A nanobody against Rpo11, one step at a time

The target is DNA-directed RNA polymerase subunit Rpo11 from a Thermoplasmatota archaeon: MESNVLTNTSKQLELEVIDEDETLLNPLIQVLLTYDDVDYASVITKHPSAPSRILYLRLISGAKAKPTDLLKKAVKQVKKETETFKKELEKAFK

The starting nanobody, numbered sequentially along its chain: DVQLQASGGGSVQAGGSLRLSCVASQNLSRFDYMGWYRQVPGSQRERVALILEGGTVYAGSVEGRFTISRDNAKNSIYLQMNNLKPEDSAVYYCRAASIDDYWGQGTQVTVSS

Predicted complex (target, then binder):
Amino acid sequence: MESNVLTNTSKQLELEVIDEDETLLNPLIQVLLTYDDVDYASVITKHPSAPSRILYLRLISGAKAKPTDLLKKAVKQVKKETETFKKELEKAFK
Amino acid sequence: DVQLQASGGGSVQAGGSLRLSCVASQNLSRFDYMGWYRQVPGSQRERVALILEGGTVYAGSVEGRFTISRDNAKNSIYLQMNNLKPEDSAVYYCRAASIDDYWGQGTQVTVSS
């Protein structure tokens, strides 16, 4: 996976993500949308034939956090939720 | 160019139920997600429920009591609100979320004890 920052302001972040399945990005969007400071988040496909996706994040007016800090928080939360799900699957398959 | 019309609000006693509807003037597939927000005078608008392609998001205060759903054929989303409490009283707004935001006019929900 490669990533490029296209936009990074106090209110918005556009992150180009290369060679990544959008199914990995969708859990991140869902977690981001639980945060109070997040106004809008989505995954944008610029080129349907290319392996590039845009993660777009916009915060509310007056948000205290930085977009990058919220993204890092969401990545950690998805990782934690994935580990919890793995444990539940291991229980179910005993 | 997108219009959202919210309806279904009203007055109800605590423990009661209401179902809100929001009709979009365009196909729902145009939006990244849709949802319901609510606002009490003097407070910021708060997120209540969202529906995305990958699932739903609920505020903790309504989880288990409210259910969001979608009917693509009718260009509509719904909020089924059960076991209503006085603190659920607010104006409820529907939103169609894309890079350009679209909001409904709101519908008042009043829950009396």

All structures and outcomes here are computed predictions, not measurements.

The first step is E53D+D101S. The binder's Glu53 (CDR2) has no steady contact, while Asp101 (CDR3) forms a salt bridge with target Arg58 but sits near target Asp39. Is the variant predicted to bind more tightly than the starting design? Yes, and it becomes the reference, the best design so far. Asp53 stays out of contact, Ser101 only grazes Arg58, and binder Ile99 gains packing on target Tyr40. Relieving repulsion from Asp39 may outweigh the lost salt bridge, though neither swap is tested alone.

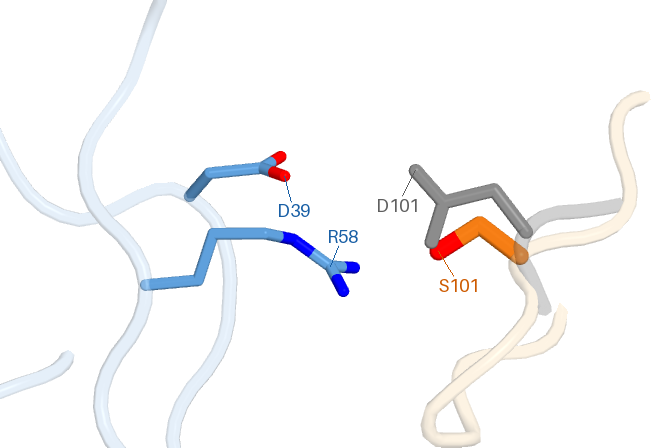
D101S near target Asp39 and Arg58, with old side chains gray, new ones orange and target residues blue. Throughout, dashed lines are the polar contacts of just the one model drawn; the description keeps to bonds found in a majority of the models.

Y33H+L50R+T56V+R95K alters all three CDRs. Tyr33 rests on target Leu33 and Tyr40, Leu50 lies against that leucine, and Thr56 brushes target Gln30. Arg95 pairs with target Asp39 and hydrogen-bonds to its backbone, despite the like charge of target Arg58 nearby. Is this a worse binder than the reference? Yes, far worse in prediction. No reliable binding arrangement emerges, perhaps because hydrophobic packing and a charge pair are disturbed together.

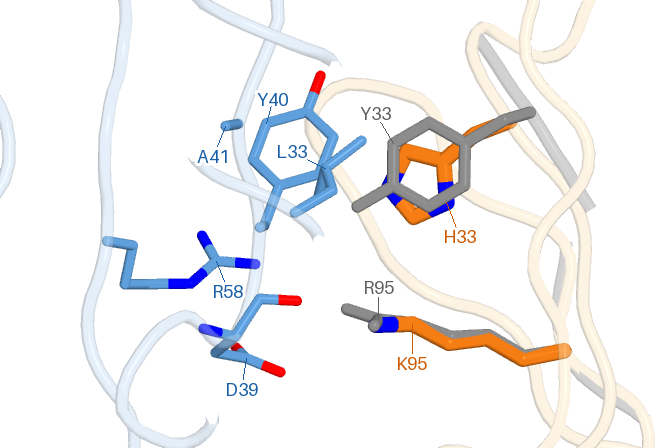
Y33H+R95K laid onto the earlier design's pose, with target Leu33, Asp39, Tyr40 and Arg58.

S29D+Y33H changes CDR1, where Ser29 has no steady partner and Tyr33 bridges target Leu33 and Tyr40. Does the binder become less sticky? Yes, much less in the model. Asp29 makes no steady contact, and His33 keeps Tyr40 but loses Leu33. Binder Ile99 loses its packing and backbone hydrogen bond with Tyr40, although framework Arg47 gains a bond to the backbone of target Thr34. Histidine is probably too small and polar for this patch.

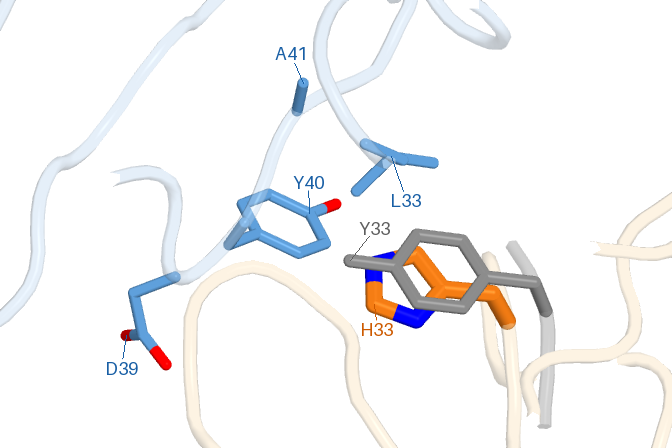
Y33H beside target Leu33 and Tyr40.

D32N+S98E replaces Asp32 (CDR1), which hydrogen-bonds to target Tyr40 and lies against it and Ser42, and Ser98 (CDR3), which skims target Tyr40 and Arg58. True or false: this weakens binding. True, predicted binding falls sharply, and the complex cannot be modelled with confidence. Asparagine may accept the tyrosine's hydrogen bond less well, or glutamate may fit poorly.

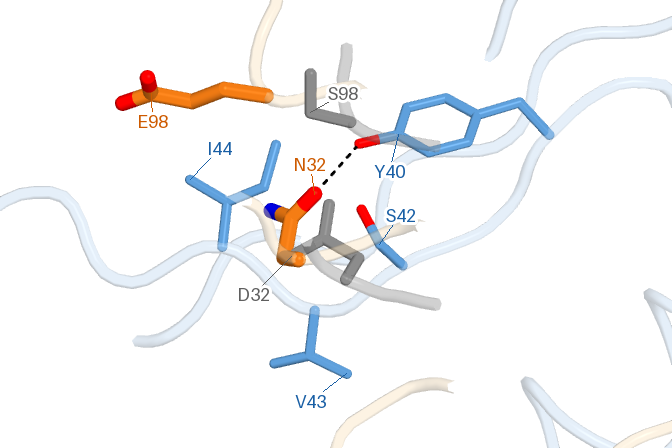
D32N+S98E with target Tyr40, Ser42, Val43 and Ile44.

V57T+S98R changes Val57 (CDR2), which rests on target Thr34, and the lightly engaged Ser98. Is the variant worse at binding? Yes, it is predicted to be far worse, with no dependable placement. Threonine makes a greasy contact more polar, and arginine could crowd or repel target Arg58, so either might be responsible.

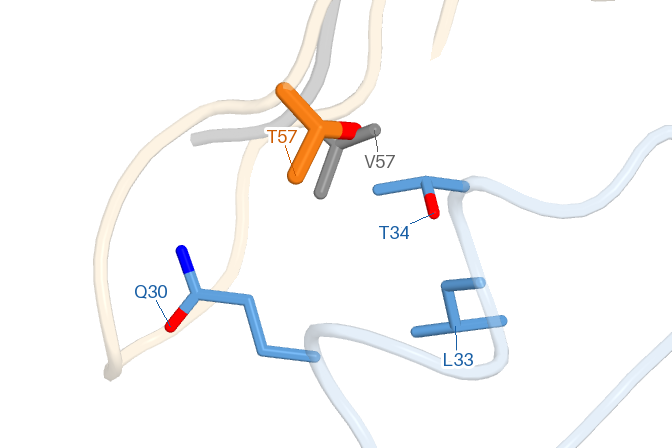
V57T near target Gln30, Leu33 and Thr34.

In G54A+T56S+V57P+S101A, the outgoing Gly54 and Thr56 brush target Gln30, Val57 meets target Thr34, and Ser101 grazes target Arg58. Does this bind more tightly than the reference? No; computed binding is much weaker and the docking is uncertain. Proline may distort CDR2, but four simultaneous swaps obscure the cause.

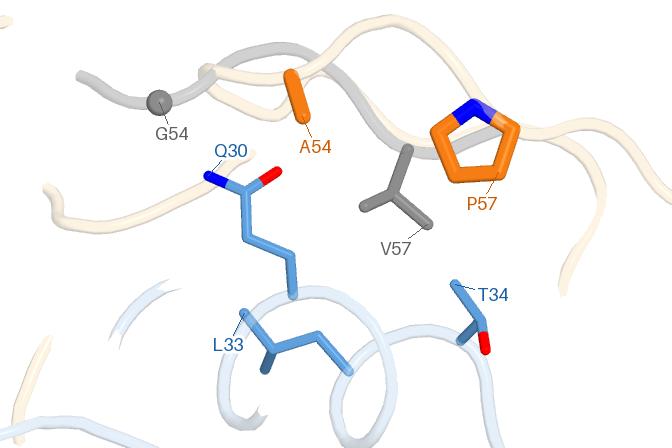
V57P+G54A by target Gln30, Leu33 and Thr34.

Y33F+S98T removes the hydroxyl from Tyr33, which lies on target Leu33 and Tyr40, and adds a methyl to Ser98, at the edge of target Tyr40 and Arg58. Is this a worse binder? No, it is predicted to bind better and becomes the reference. Phe33 keeps both partners, Thr98 lightly touches only Tyr40, and binder Arg47 loses its hydrogen bond to the backbone of target Val38. The contacts do not explain the gain, though a purely hydrophobic ring may suit this patch.

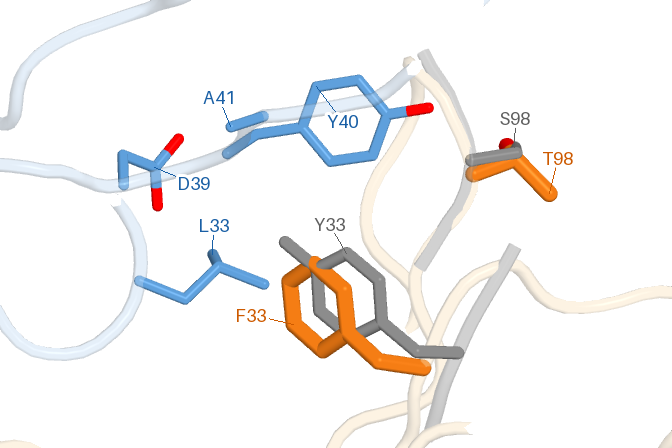
Y33F+S98T with target Leu33, Asp39, Tyr40 and Ala41.

D32V+I99L replaces Asp32, hydrogen-bonded to target Tyr40, and Ile99 (CDR3), which nestles against target Tyr40 and Tyr56 and makes backbone hydrogen bonds with Tyr40 and Arg58. Does the binder become less sticky? Yes, far less by prediction, and no trustworthy complex results. Valine cannot supply aspartate's hydrogen bond, and leucine's different branching may unsettle CDR3.

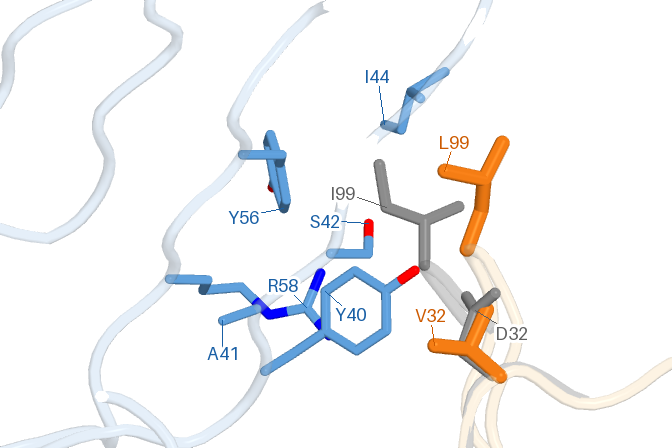
I99L+D32V laid onto the earlier design's pose, with target Tyr40, Ser42, Tyr56 and Arg58.

D32L+S101Y again replaces Asp32, the partner of target Tyr40, along with Ser101, which just reaches target Arg58. True or false: binding weakens. True, the predicted loss is large, and the binder's position is unresolved. Every replacement of Asp32 has accompanied a steep drop, suggesting that its carboxylate matters, although each came with another swap.

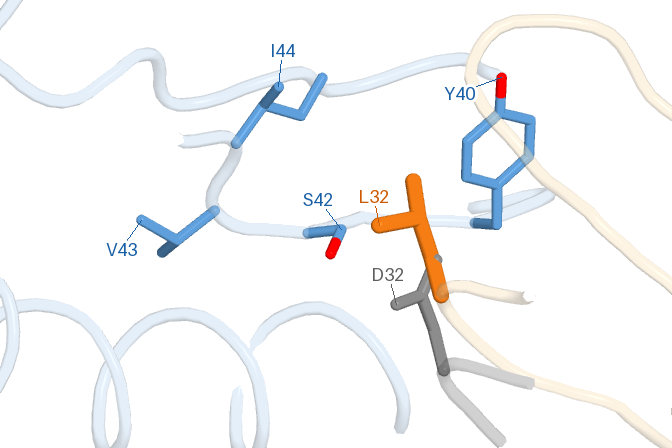
D32L beside target Tyr40, Ser42 and Ile44.

G54T+A97W enlarges Gly54, in faint contact with target Gln30, and Ala97 (CDR3), which sits against target Tyr40. Is the variant worse at binding? Yes, much worse in the calculation, which finds no convincing fit. Tryptophan probably needs more room than Tyr40 leaves.

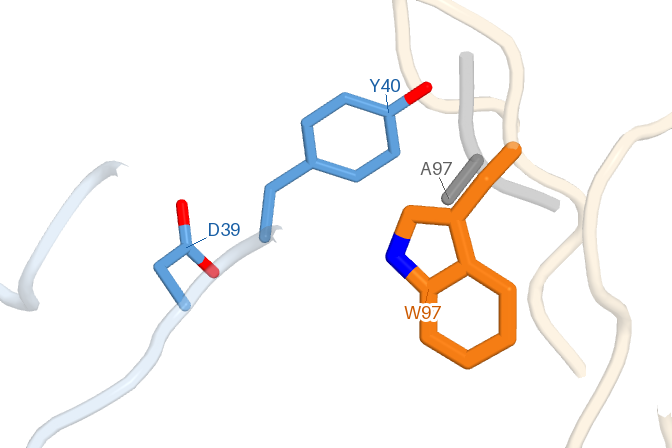
A97W near target Asp39 and Tyr40.

G55A+A97W pairs the same swap against target Tyr40 with a change at Gly55 (CDR2), which grazes target Gln30. Does this bind more tightly? No; modelled binding is far weaker, again without a credible arrangement. As the shared swap, A97W is the likelier cause.

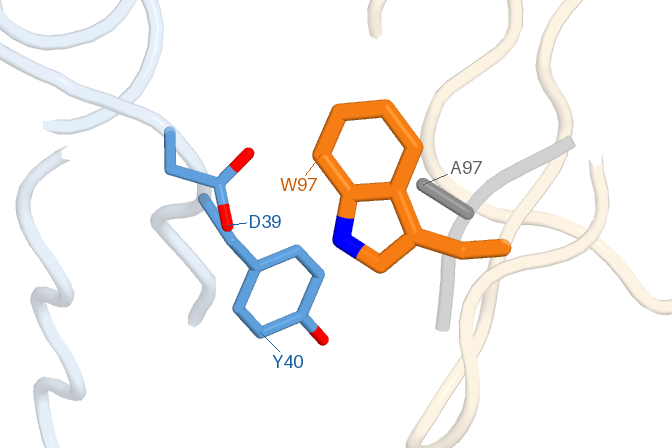
A97W laid onto the earlier design's pose, with target Asp39 and Tyr40.

L50N+R95K replaces Leu50, which leans on target Leu33, and Arg95, which grips target Asp39 through both side chain and backbone. Is this a worse binder? Yes, it is expected to be far worse, and its contacts cannot be reliably assigned. Lysine keeps the charge but may not reach both parts of Asp39, while asparagine is a poor partner for leucine.

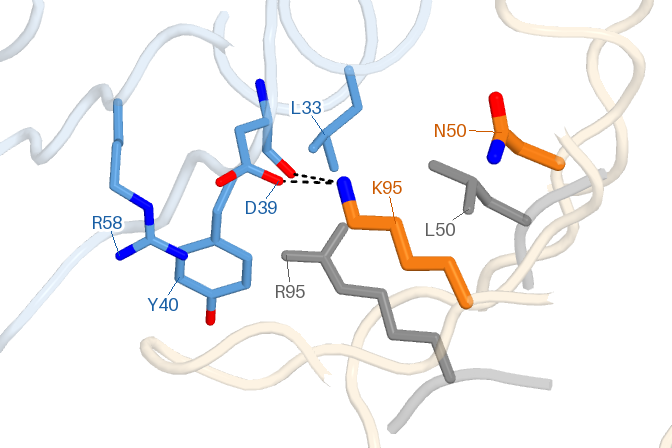
R95K+L50N with target Leu33, Asp39, Tyr40 and Arg58.

R30N+L52A+G54R+G55L mainly alters CDR2. Arg30 (CDR1) has no steady partner, Leu52 skims target Leu33, and both glycines brush target Gln30. Does the binder become less sticky? No, it is predicted to be stickier and becomes the reference. Leu55 now settles onto target Gln30 and Leu33, while binder Leu50 eases away from that leucine. Arg54 only grazes Gln30, and Asn30 and Ala52 lack steady contacts. The new packing at position 55 plausibly helps, though no variant isolates it.

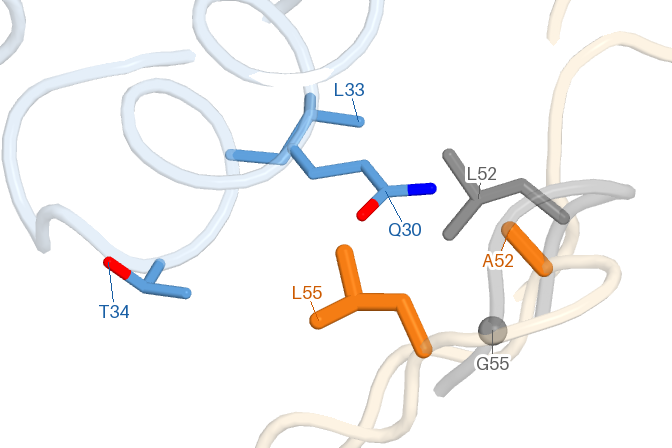
G55L+L52A by target Gln30, Leu33 and Thr34.

F33Y+L55F changes two side chains resting on target Leu33, with Phe33 also meeting target Tyr40 and Leu55 target Gln30. True or false: this makes a weaker binder. True, much weaker in prediction. Both new residues keep the same partners, binder Leu50 regains its packing, and binder Arg47 recovers its backbone bond with target Val38. These contacts do not account for the drop, though it fits a preference for phenylalanine at position 33.

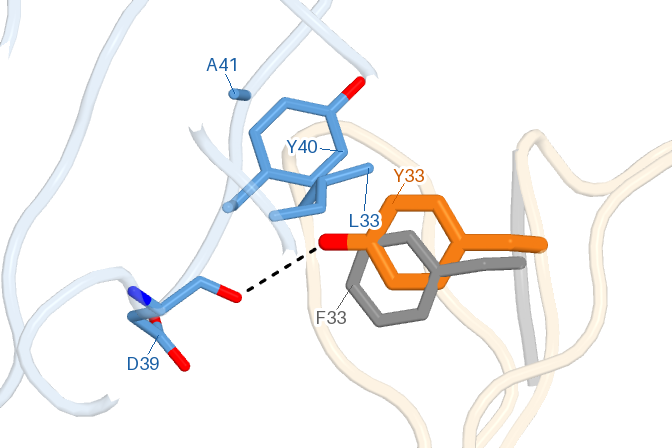
F33Y beside target Leu33 and Tyr40.

F33L+L50K+R95F+I99L reaches across the interface. Phe33 covers target Leu33 and Tyr40, Leu50 grazes that leucine, Arg95 holds target Asp39, and Ile99 engages target Tyr40, Tyr56 and Arg58. Is the variant worse at binding? Yes, computed binding is far worse, with no well-defined complex. Phenylalanine cannot form Arg95's salt bridge, but any of the swaps could contribute.

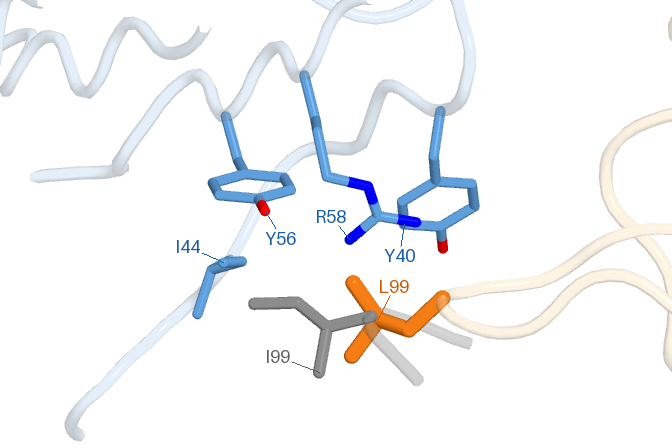
I99L among target Tyr40, Ile44, Tyr56 and Arg58.

R54Y+L55F puts rings in place of Arg54, which brushes target Gln30, and Leu55, which lies on target Gln30 and Leu33. Does this bind more tightly? No; predicted binding is weaker. Tyr54 just touches target Asn26, Phe55 keeps leucine's partners, and binder Arg47 and Leu50 again recover their contacts with target Val38 and Leu33. Both L55F variants lose ground, hinting that leucine fits better than a flat ring.

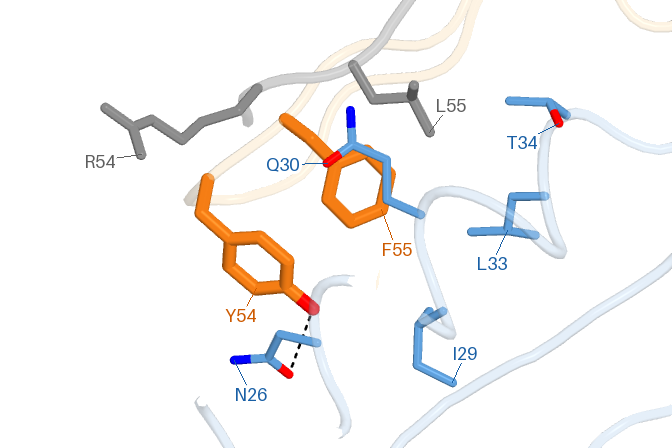
L55F+R54Y with target Asn26, Gln30 and Leu33.

L50Y+R54L replaces Leu50 and Arg54, in light contact with target Leu33 and Gln30 respectively. Is this a worse binder? Yes, far worse in the model. Tyr50 presses against target Leu33 and hydrogen-bonds to its backbone, while Leu54 has no steady contact. The added contacts leave the loss unexplained.

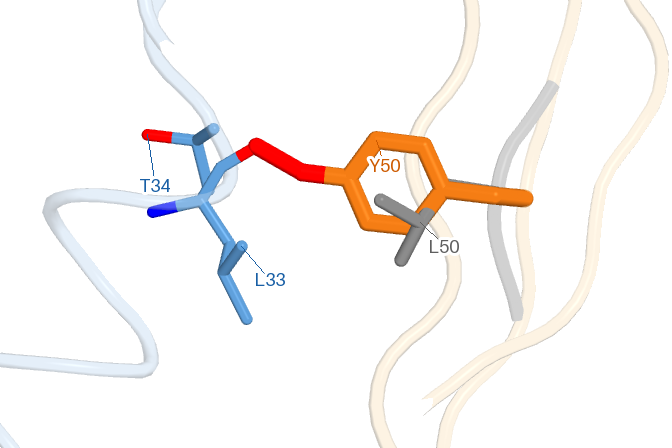
L50Y near target Leu33 and Thr34.

The best design carries E53D+D101S, Y33F+S98T and R30N+L52A+G54R+G55L. It has a confidently modelled interface and is predicted to bind far better than the start: DVQLQASGGGSVQAGGSLRLSCVASQNLSNFDFMGWYRQVPGSQRERVALIADRLTVYAGSVEGRFTISRDNAKNSIYLQMNNLKPEDSAVYYCRAATIDSYWGQGTQVTVSS

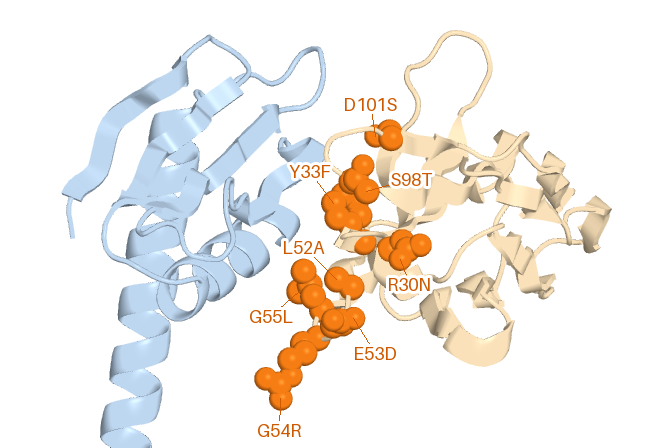
The final complex, target pale blue and binder pale orange, with side chains that differ from the start as orange spheres.

What does this target want? On its helix, the predictions favor hydrophobic binder residues: Phe33 spanning target Leu33 and Tyr40, Leu55 on Gln30 and Leu33, and Val57 on Thr34. Framework Arg47 adds hydrogen bonds to the backbone of target Leu33 and Tyr35. On the target's strands, they favor binder Asp32 bonding to Tyr40, Arg95 pairing with Asp39, and Ile99 packing on Tyr40 and Tyr56 while making backbone hydrogen bonds with Tyr40 and Arg58. Small neutral residues appear to suit binder positions 97, 98 and 101.

The predictions disfavor replacing binder Asp32, Arg95 or Ile99, even conservatively, and placing histidine at 33, phenylalanine at 55, tryptophan at 97 or a charge at 98. Every step combines swaps, so these preferences remain inferences, and extra contacts alone do not ensure better predicted binding.